# Fitting a two-helix minibinder to a DUF4258 domain, one side chain at a time

The target is a DUF4258 domain-containing protein from Paenibacillaceae, and the sequence shown may be one domain of it. The binder is a 63-residue minibinder.

Target sequence: MNQDDAILKVIKKLSDLGSYILTNHATDQRIVRGMSIQDVEDVLCNPTKIIRTDVINSISTYKIEGGFKKQRLAVEISGQNVVIVITAMD

Starting binder: MLKPMTPEQEREMKAQVAIIGQRAAQIASALFSGDEELAKRLRKENHGNKLEADKLWAKYRLQ

Structure prediction before any mutation:
Amino acid sequence: MNQDDAILKVIKKLSDLGSYILTNHATDQRIVRGMSIQDVEDVLCNPTKIIRTDVINSISTYKIEGGFKKQRLAVEISGQNVVIVITAMD
Amino acid sequence: MLKPMTPEQEREMKAQVAIIGQRAAQIASALFSGDEELAKRLRKENHGNKLEADKLWAKYRLQ
């Protein structure tokens, strides 16, 4: 299993259990883009690929795509095993 | 266009995000401890918290 598949599996596992949260910015961005909470959960619970990985202050941010609508979110995984949604994007 | 929040509204929303995040970490901890029933209960409760926080975000940012 390659690195991307392992990361996507972790994101799905935590998200299926509800171990995720959106920052204030992510909430603003999802509302602006018309994404419901259910749309966000669909991406997090059904991630299909990592578009890009960025490292900011030694923290990896994953741009993922997923769900029925093939929507995209930028996420981090905290040391407390929480998926943190940083923003929503096209 | 999103409305700016007052400092009091921003503090309230940050506190709600922090509470939801703490409960998310508790869900993961319960799962790793093998307490699936606790994890399921916390998941259900935290899902409700997220929906209520979403309503409050919309109230402050869209009105």

The site combines several pieces of the target. One helix contributes Lys13, Leu14, Asp16 and Leu17, and a loop follows with Gly18 and Ser19. Next come a strand (Tyr20 to Leu22) and a second helix that includes Asn24, Thr27, Asp28, Arg30, Ile31 and Val32. Gln80, Asn81 and Val82 lie alongside. It is a mixed surface: greasy patches of leucine, isoleucine and valine, broken up by charges and exposed backbone.

Nobody has measured binding here; every structure and every outcome below is computed by a structure prediction model. For the starting binder, the model settles on no reliable placement against the target, so its contacts are unknown. Each round tests a change on the template, meaning the best design so far.

## Round 1: W57L

Q: Trp57 sits in the binder's second helix. What happens when this large aromatic residue becomes leucine?

A: With W57L, predicted affinity falls, and the starting design remains the template. Neither version has a dependable modelled placement, so contacts cannot explain the result. One inference is that leucine gives up both the aromatic ring and the ability to hydrogen-bond.

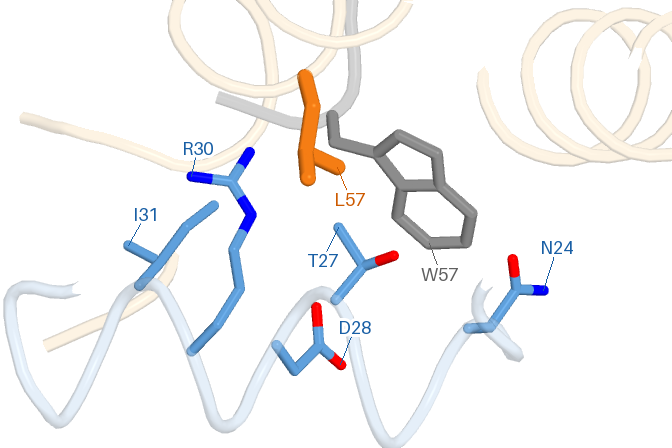
W57L in close-up, with the old side chain in gray, the new one in orange and target residues Asn24, Thr27, Asp28, Arg30 and Ile31 in blue. Dashes in these pictures mark polar contacts in a single prediction; the description keeps to bonds found in a majority of the models.

## Round 2: L2G

Q: Leu2 lies in the loop before the first helix. Does the binder need a side chain there?

A: The L2G substitution makes the modelled interaction weaker, so the template is kept. Glycine removes the whole apolar side chain, which may cost the binder a greasy contact. That is only an inference, since no trustworthy contacts are available before or after.

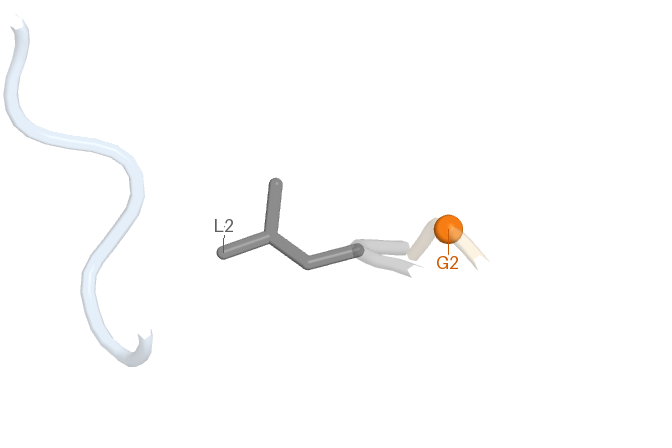
L2G in close-up, the old binder laid onto the new pose, with no target residue close enough to be drawn.

## Round 3: D54F/L62W

Q: Two positions in the second helix change together: acidic Asp54 becomes phenylalanine, and Leu62 becomes the larger tryptophan. Do more aromatic rings help?

A: Predicted binding is reduced for D54F/L62W, and the template stands. Losing the negative charge at position 54 is a possible reason. The two substitutions were not tested apart, though, and the model gives no firm contacts for either.

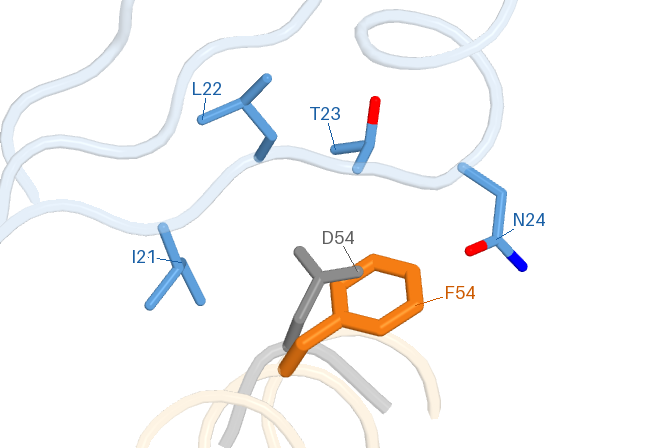
D54F in close-up, the old binder laid onto the new pose, with target residues Ile21, Leu22, Thr23 and Asn24.

## Round 4: A25T/R43F

Q: Ala25 in the first helix becomes threonine, while Arg43 in the second becomes phenylalanine. How does the pair fare?

A: Computed binding goes down with A25T/R43F, and neither substitution is carried forward. Phenylalanine discards the positive charge of arginine, which may hurt on a surface with exposed polar groups. The share owed to each position stays unknown, as do the contacts.

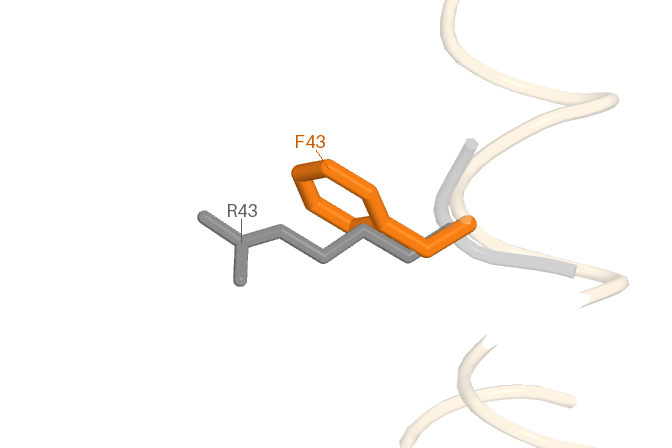
R43F in close-up, the old binder laid onto the new pose, with no target residue close enough to be drawn.

## Round 5: L2I

Q: Back to loop residue Leu2. Isoleucine is just as greasy and has the same number of atoms, so is it an even trade?

A: Not according to the model: L2I lowers the predicted affinity, and leucine stays in the template. Size and polarity barely differ between the two, so the branching of the side chain may matter. Without a reliable placement, the contacts cannot settle it.

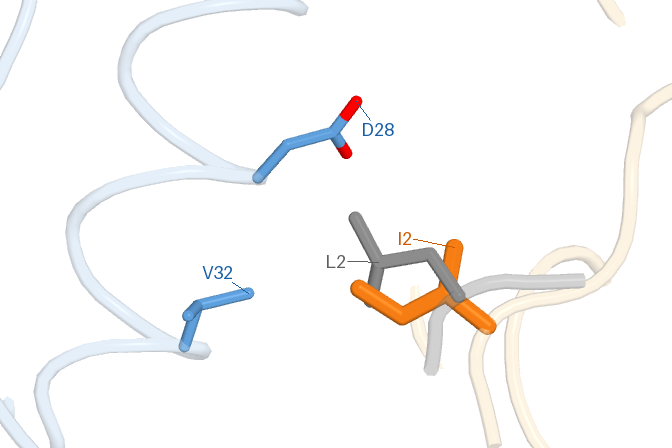
L2I in close-up, with target residues Asp28 and Val32.

## Round 6: V17A

Q: Val17 is a mid-sized apolar residue in the first helix. Can it be trimmed to alanine?

A: V17A leaves the modelled interaction weaker, and the template does not change. Alanine offers less apolar surface, a plausible reason for the drop. Again, neither version has contacts solid enough to test the idea.

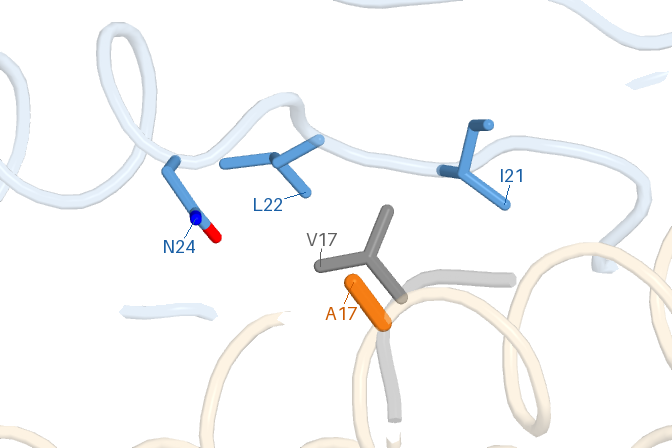
V17A in close-up, with target residues Ile21, Leu22 and Asn24.

## Round 7: E36T/R43K

Q: Two residues of the second helix change: Glu36 loses its charge as threonine, and Arg43 becomes lysine, another positive residue. What does the pair do?

A: Predicted binding is improved by E36T/R43K, and both substitutions enter the template. The model now places the binder with confidence. Lys43 hydrogen-bonds through its side chain to the backbone of the target's Asp16 and lies against Leu17, whereas Thr36 has no lasting contact with the target. A long, positively charged chain plausibly suits this mix of polar backbone and greasy leucine. Still, the pair was never split, so the gain cannot be assigned to Lys43 alone.

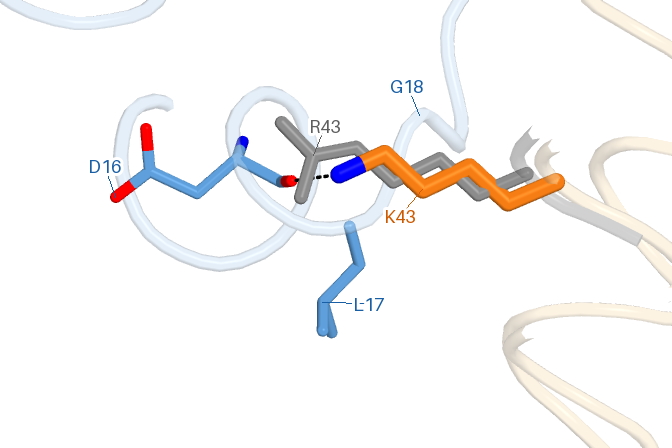
R43K in close-up, with target residues Asp16, Leu17 and Gly18.

## Round 8: A25L

Q: In the new template, Ala25 of the first helix rests against the target's Gln80. Would a larger, greasier leucine grip better?

A: A25L sends computed binding down by a large margin, so alanine stays. The modelled contact with Gln80 is lost along with any reliable placement. Leucine is probably too bulky for this spot, and its apolar side chain is a poor partner for polar Gln80.

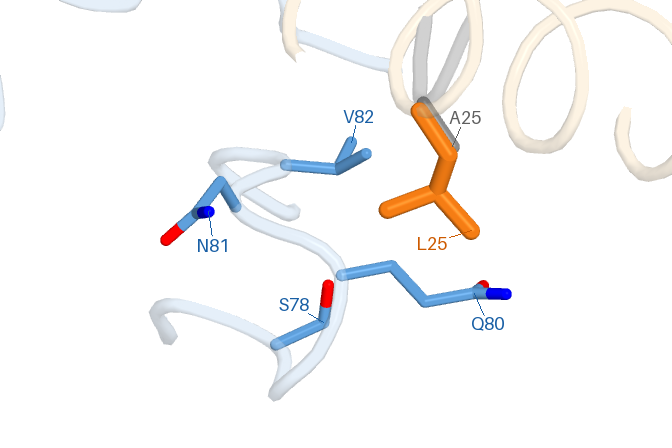
A25L in close-up, the variant laid onto the template's pose, with target residues Ser78, Gln80, Asn81 and Val82.

## Round 9: K14Q

Q: Lys14, in the first helix, only grazes the target's Asn24. Does its positive charge matter?

A: Predicted binding is essentially unchanged by K14Q, and the template keeps its lysine. Gln14 makes the same marginal contact with Asn24. With so little touching the target in either version, the charge probably has little to act on.

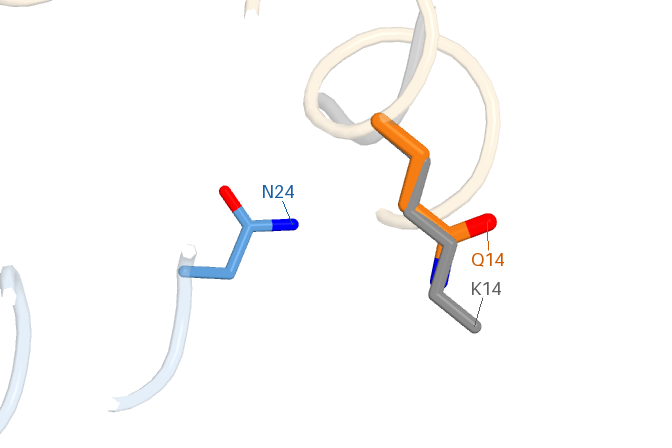
K14Q in close-up, with target residue Asn24.

## Round 10: A24G

Q: Ala24, in the first helix, hydrogen-bonds to the target's Ser19 through its own backbone, and its side chain touches Ser19 and Val82. Glycine keeps the backbone and drops the methyl group. Is that enough?

A: A24G makes the modelled interaction far weaker, and it is not adopted. The confident placement disappears, and those contacts go with it. Glycine loses the small apolar contact and also makes a helix more flexible; either could contribute.

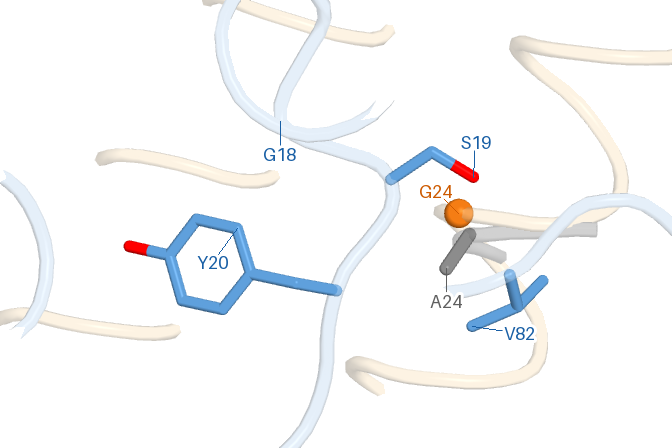
A24G in close-up, with target residues Gly18, Ser19, Tyr20 and Val82.

## Round 11: V17A

Q: The valine-to-alanine change at position 17 returns, this time on the newer template. Here Val17 sits against the target's Ile21. Does the binder tolerate the trim now?

A: Predicted affinity falls steeply with V17A, and valine is retained. The contact with Ile21 is no longer reliably modelled. The likely reason is the loss of apolar surface facing an apolar residue.

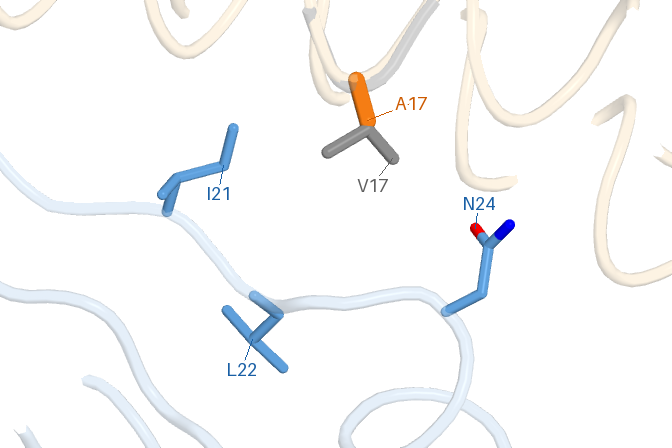
V17A in close-up, the variant laid onto the template's pose, with target residues Ile21, Leu22 and Asn24.

## Round 12: V17Y

Q: If position 17 faces greasy Ile21, could a much larger tyrosine cover more of it?

A: The V17Y substitution also cuts computed binding severely, so the template still carries valine. Once more the contact with Ile21 and the dependable placement vanish. Tyrosine is probably too large here, and it adds a polar hydroxyl group. Alongside the alanine result, this points to a mid-sized apolar residue.

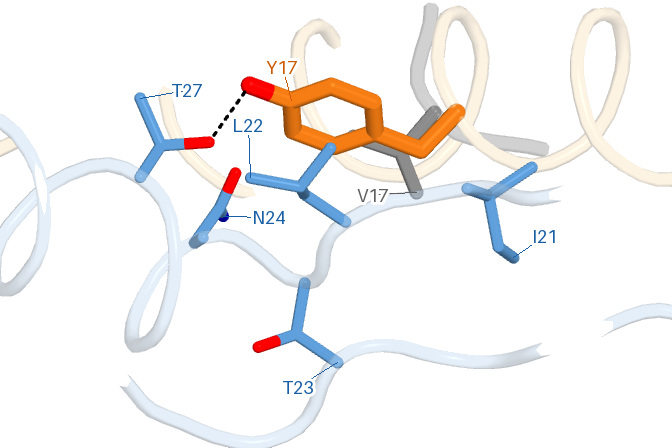
V17Y in close-up, with target residues Ile21, Leu22, Thr23, Asn24 and Thr27.

## Round 13: A28L

Q: Ala28, one helical turn after Ala24, touches the target's Asn81. Is there room for leucine?

A: There seems not to be: A28L leaves predicted binding greatly reduced, and alanine remains. The model loses its grip on the complex, including the contact with Asn81. Extra bulk is the likeliest problem, and a greasy side chain gains little beside polar asparagine.

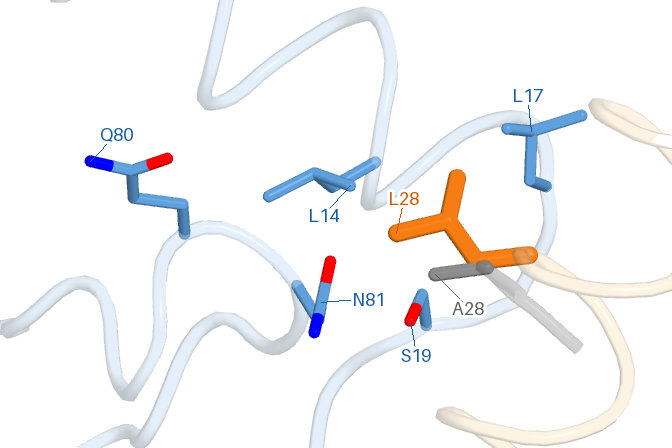
A28L in close-up, with target residues Leu14, Leu17, Ser19, Gln80 and Asn81.

## Round 14: K50Q/W57Y

Q: Two second-helix residues change. The side chain of Lys50 hydrogen-bonds to the backbone of the target's Gly18 and lies on Tyr20, while Trp57 covers Thr27, Asp28 and Ile31 and hydrogen-bonds to Asp28. What if they become glutamine and tyrosine?

A: K50Q/W57Y leaves predicted affinity about where it was, and the template is kept. Gln50 gives up the hydrogen bond and merely brushes Ile21. Tyr57 still covers Thr27 and Ile31 and keeps the hydrogen bond to Asp28, perhaps because it too is a polar aromatic. The pair could hide opposing effects, so neither position can be called neutral.

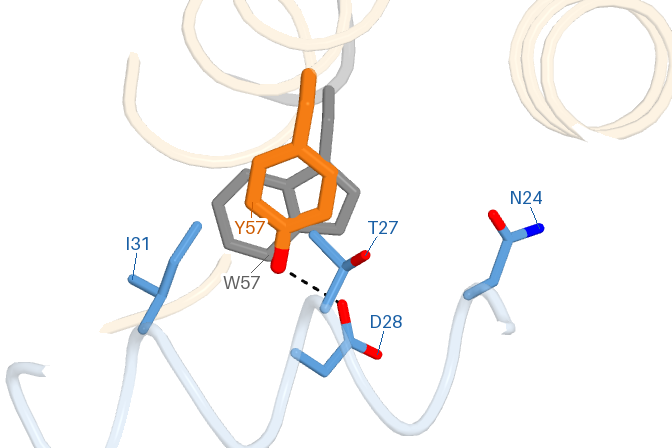
W57Y in close-up, with target residues Asn24, Thr27, Asp28 and Ile31.

## Round 15: L31H

Q: Leu31, near the end of the first helix, rests on the target's Leu17. What does a histidine do there?

A: L31H makes the modelled interaction much stronger, and it joins the template. His31 keeps the contact with Leu17 and adds one with Lys13. Elsewhere, the backbone of Ala28 gains a hydrogen bond to Ser19. A ring that is both aromatic and polar plausibly suits a greasy residue next to a charged one.

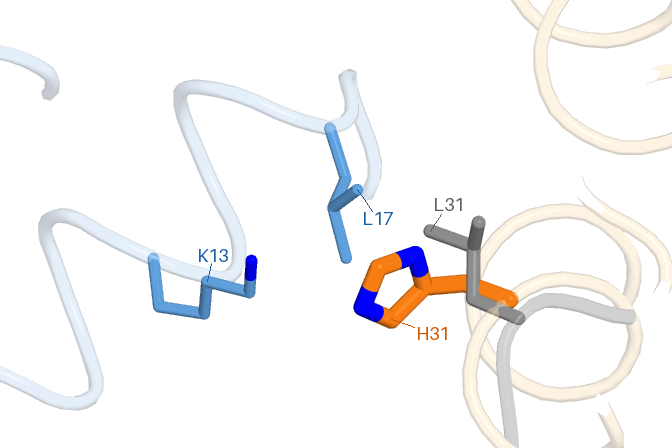
L31H in close-up, with target residues Lys13 and Leu17.

## Round 16: W57H

Q: In the current template, Trp57 touches the target's Asn24, Thr27, Asp28 and Ile31 and hydrogen-bonds to Asp28. Can the smaller histidine do its job?

A: With W57H, computed binding goes up, and histidine is carried forward. His57 keeps Asn24, Thr27 and the hydrogen bond to Asp28 but loses the contact with Ile31. The contacts alone therefore do not explain the gain. A smaller, more polar ring may simply suit these polar neighbours better.

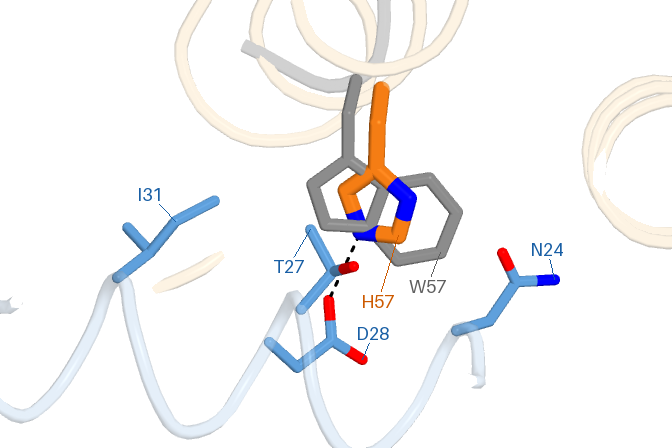
W57H in close-up, with target residues Asn24, Thr27, Asp28 and Ile31.

## The final design

The best design overall is the one from Round 16, carrying E36T/R43K, L31H and W57H. Its predicted binding is far better than the starting design's, and its modelled interface is confident.

Final binder: MLKPMTPEQEREMKAQVAIIGQRAAQIASAHFSGDTELAKRLKKENHGNKLEADKLHAKYRLQ

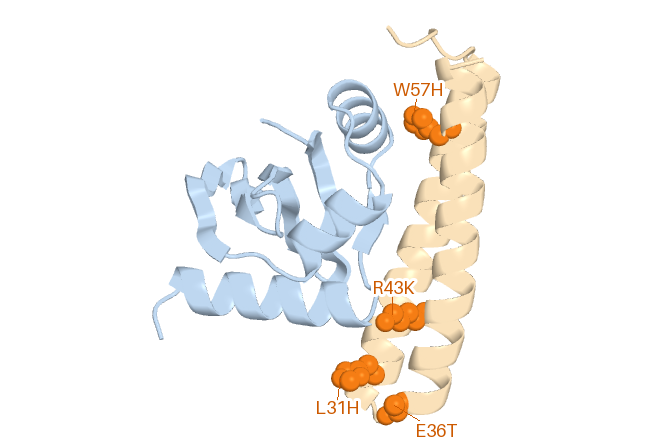
The whole final complex, with the target in pale blue, the binder in pale orange and the side chains that differ from the start as orange spheres.

## What this target wants from a binder

The predictions favor a first helix that lies close to the target. Positions 24, 25 and 28 call for alanine, near Ser19, Gln80, Asn81 and Val82: leucine at 25 or 28 and glycine at 24 all cost a great deal. Position 17 favors valine against Ile21, with alanine and tyrosine both doing worse. Position 31 favors histidine, which in the final model also hydrogen-bonds to Lys13.

On the second helix, polar and charged side chains do much of the work. Position 57 favors a polar aromatic that can hydrogen-bond to Asp28, with histidine the best tried and leucine worse. Lysine at 43 reaches the backbone of Asp16, though its benefit was only seen together with E36T. Lys50 reaches the backbone of Gly18 and Tyr20, but its value remains unclear. Asp54 forms a modelled salt bridge with Arg30, which fits the poor result for D54F/L62W without proving the cause. In the loop, Leu2 touches Asp28 and Val32, and both glycine and isoleucine are predicted to be worse.

What to avoid, then, is bulk where the first helix sits close, lost apolar surface opposite Ile21, and a purely greasy side chain facing Asp28.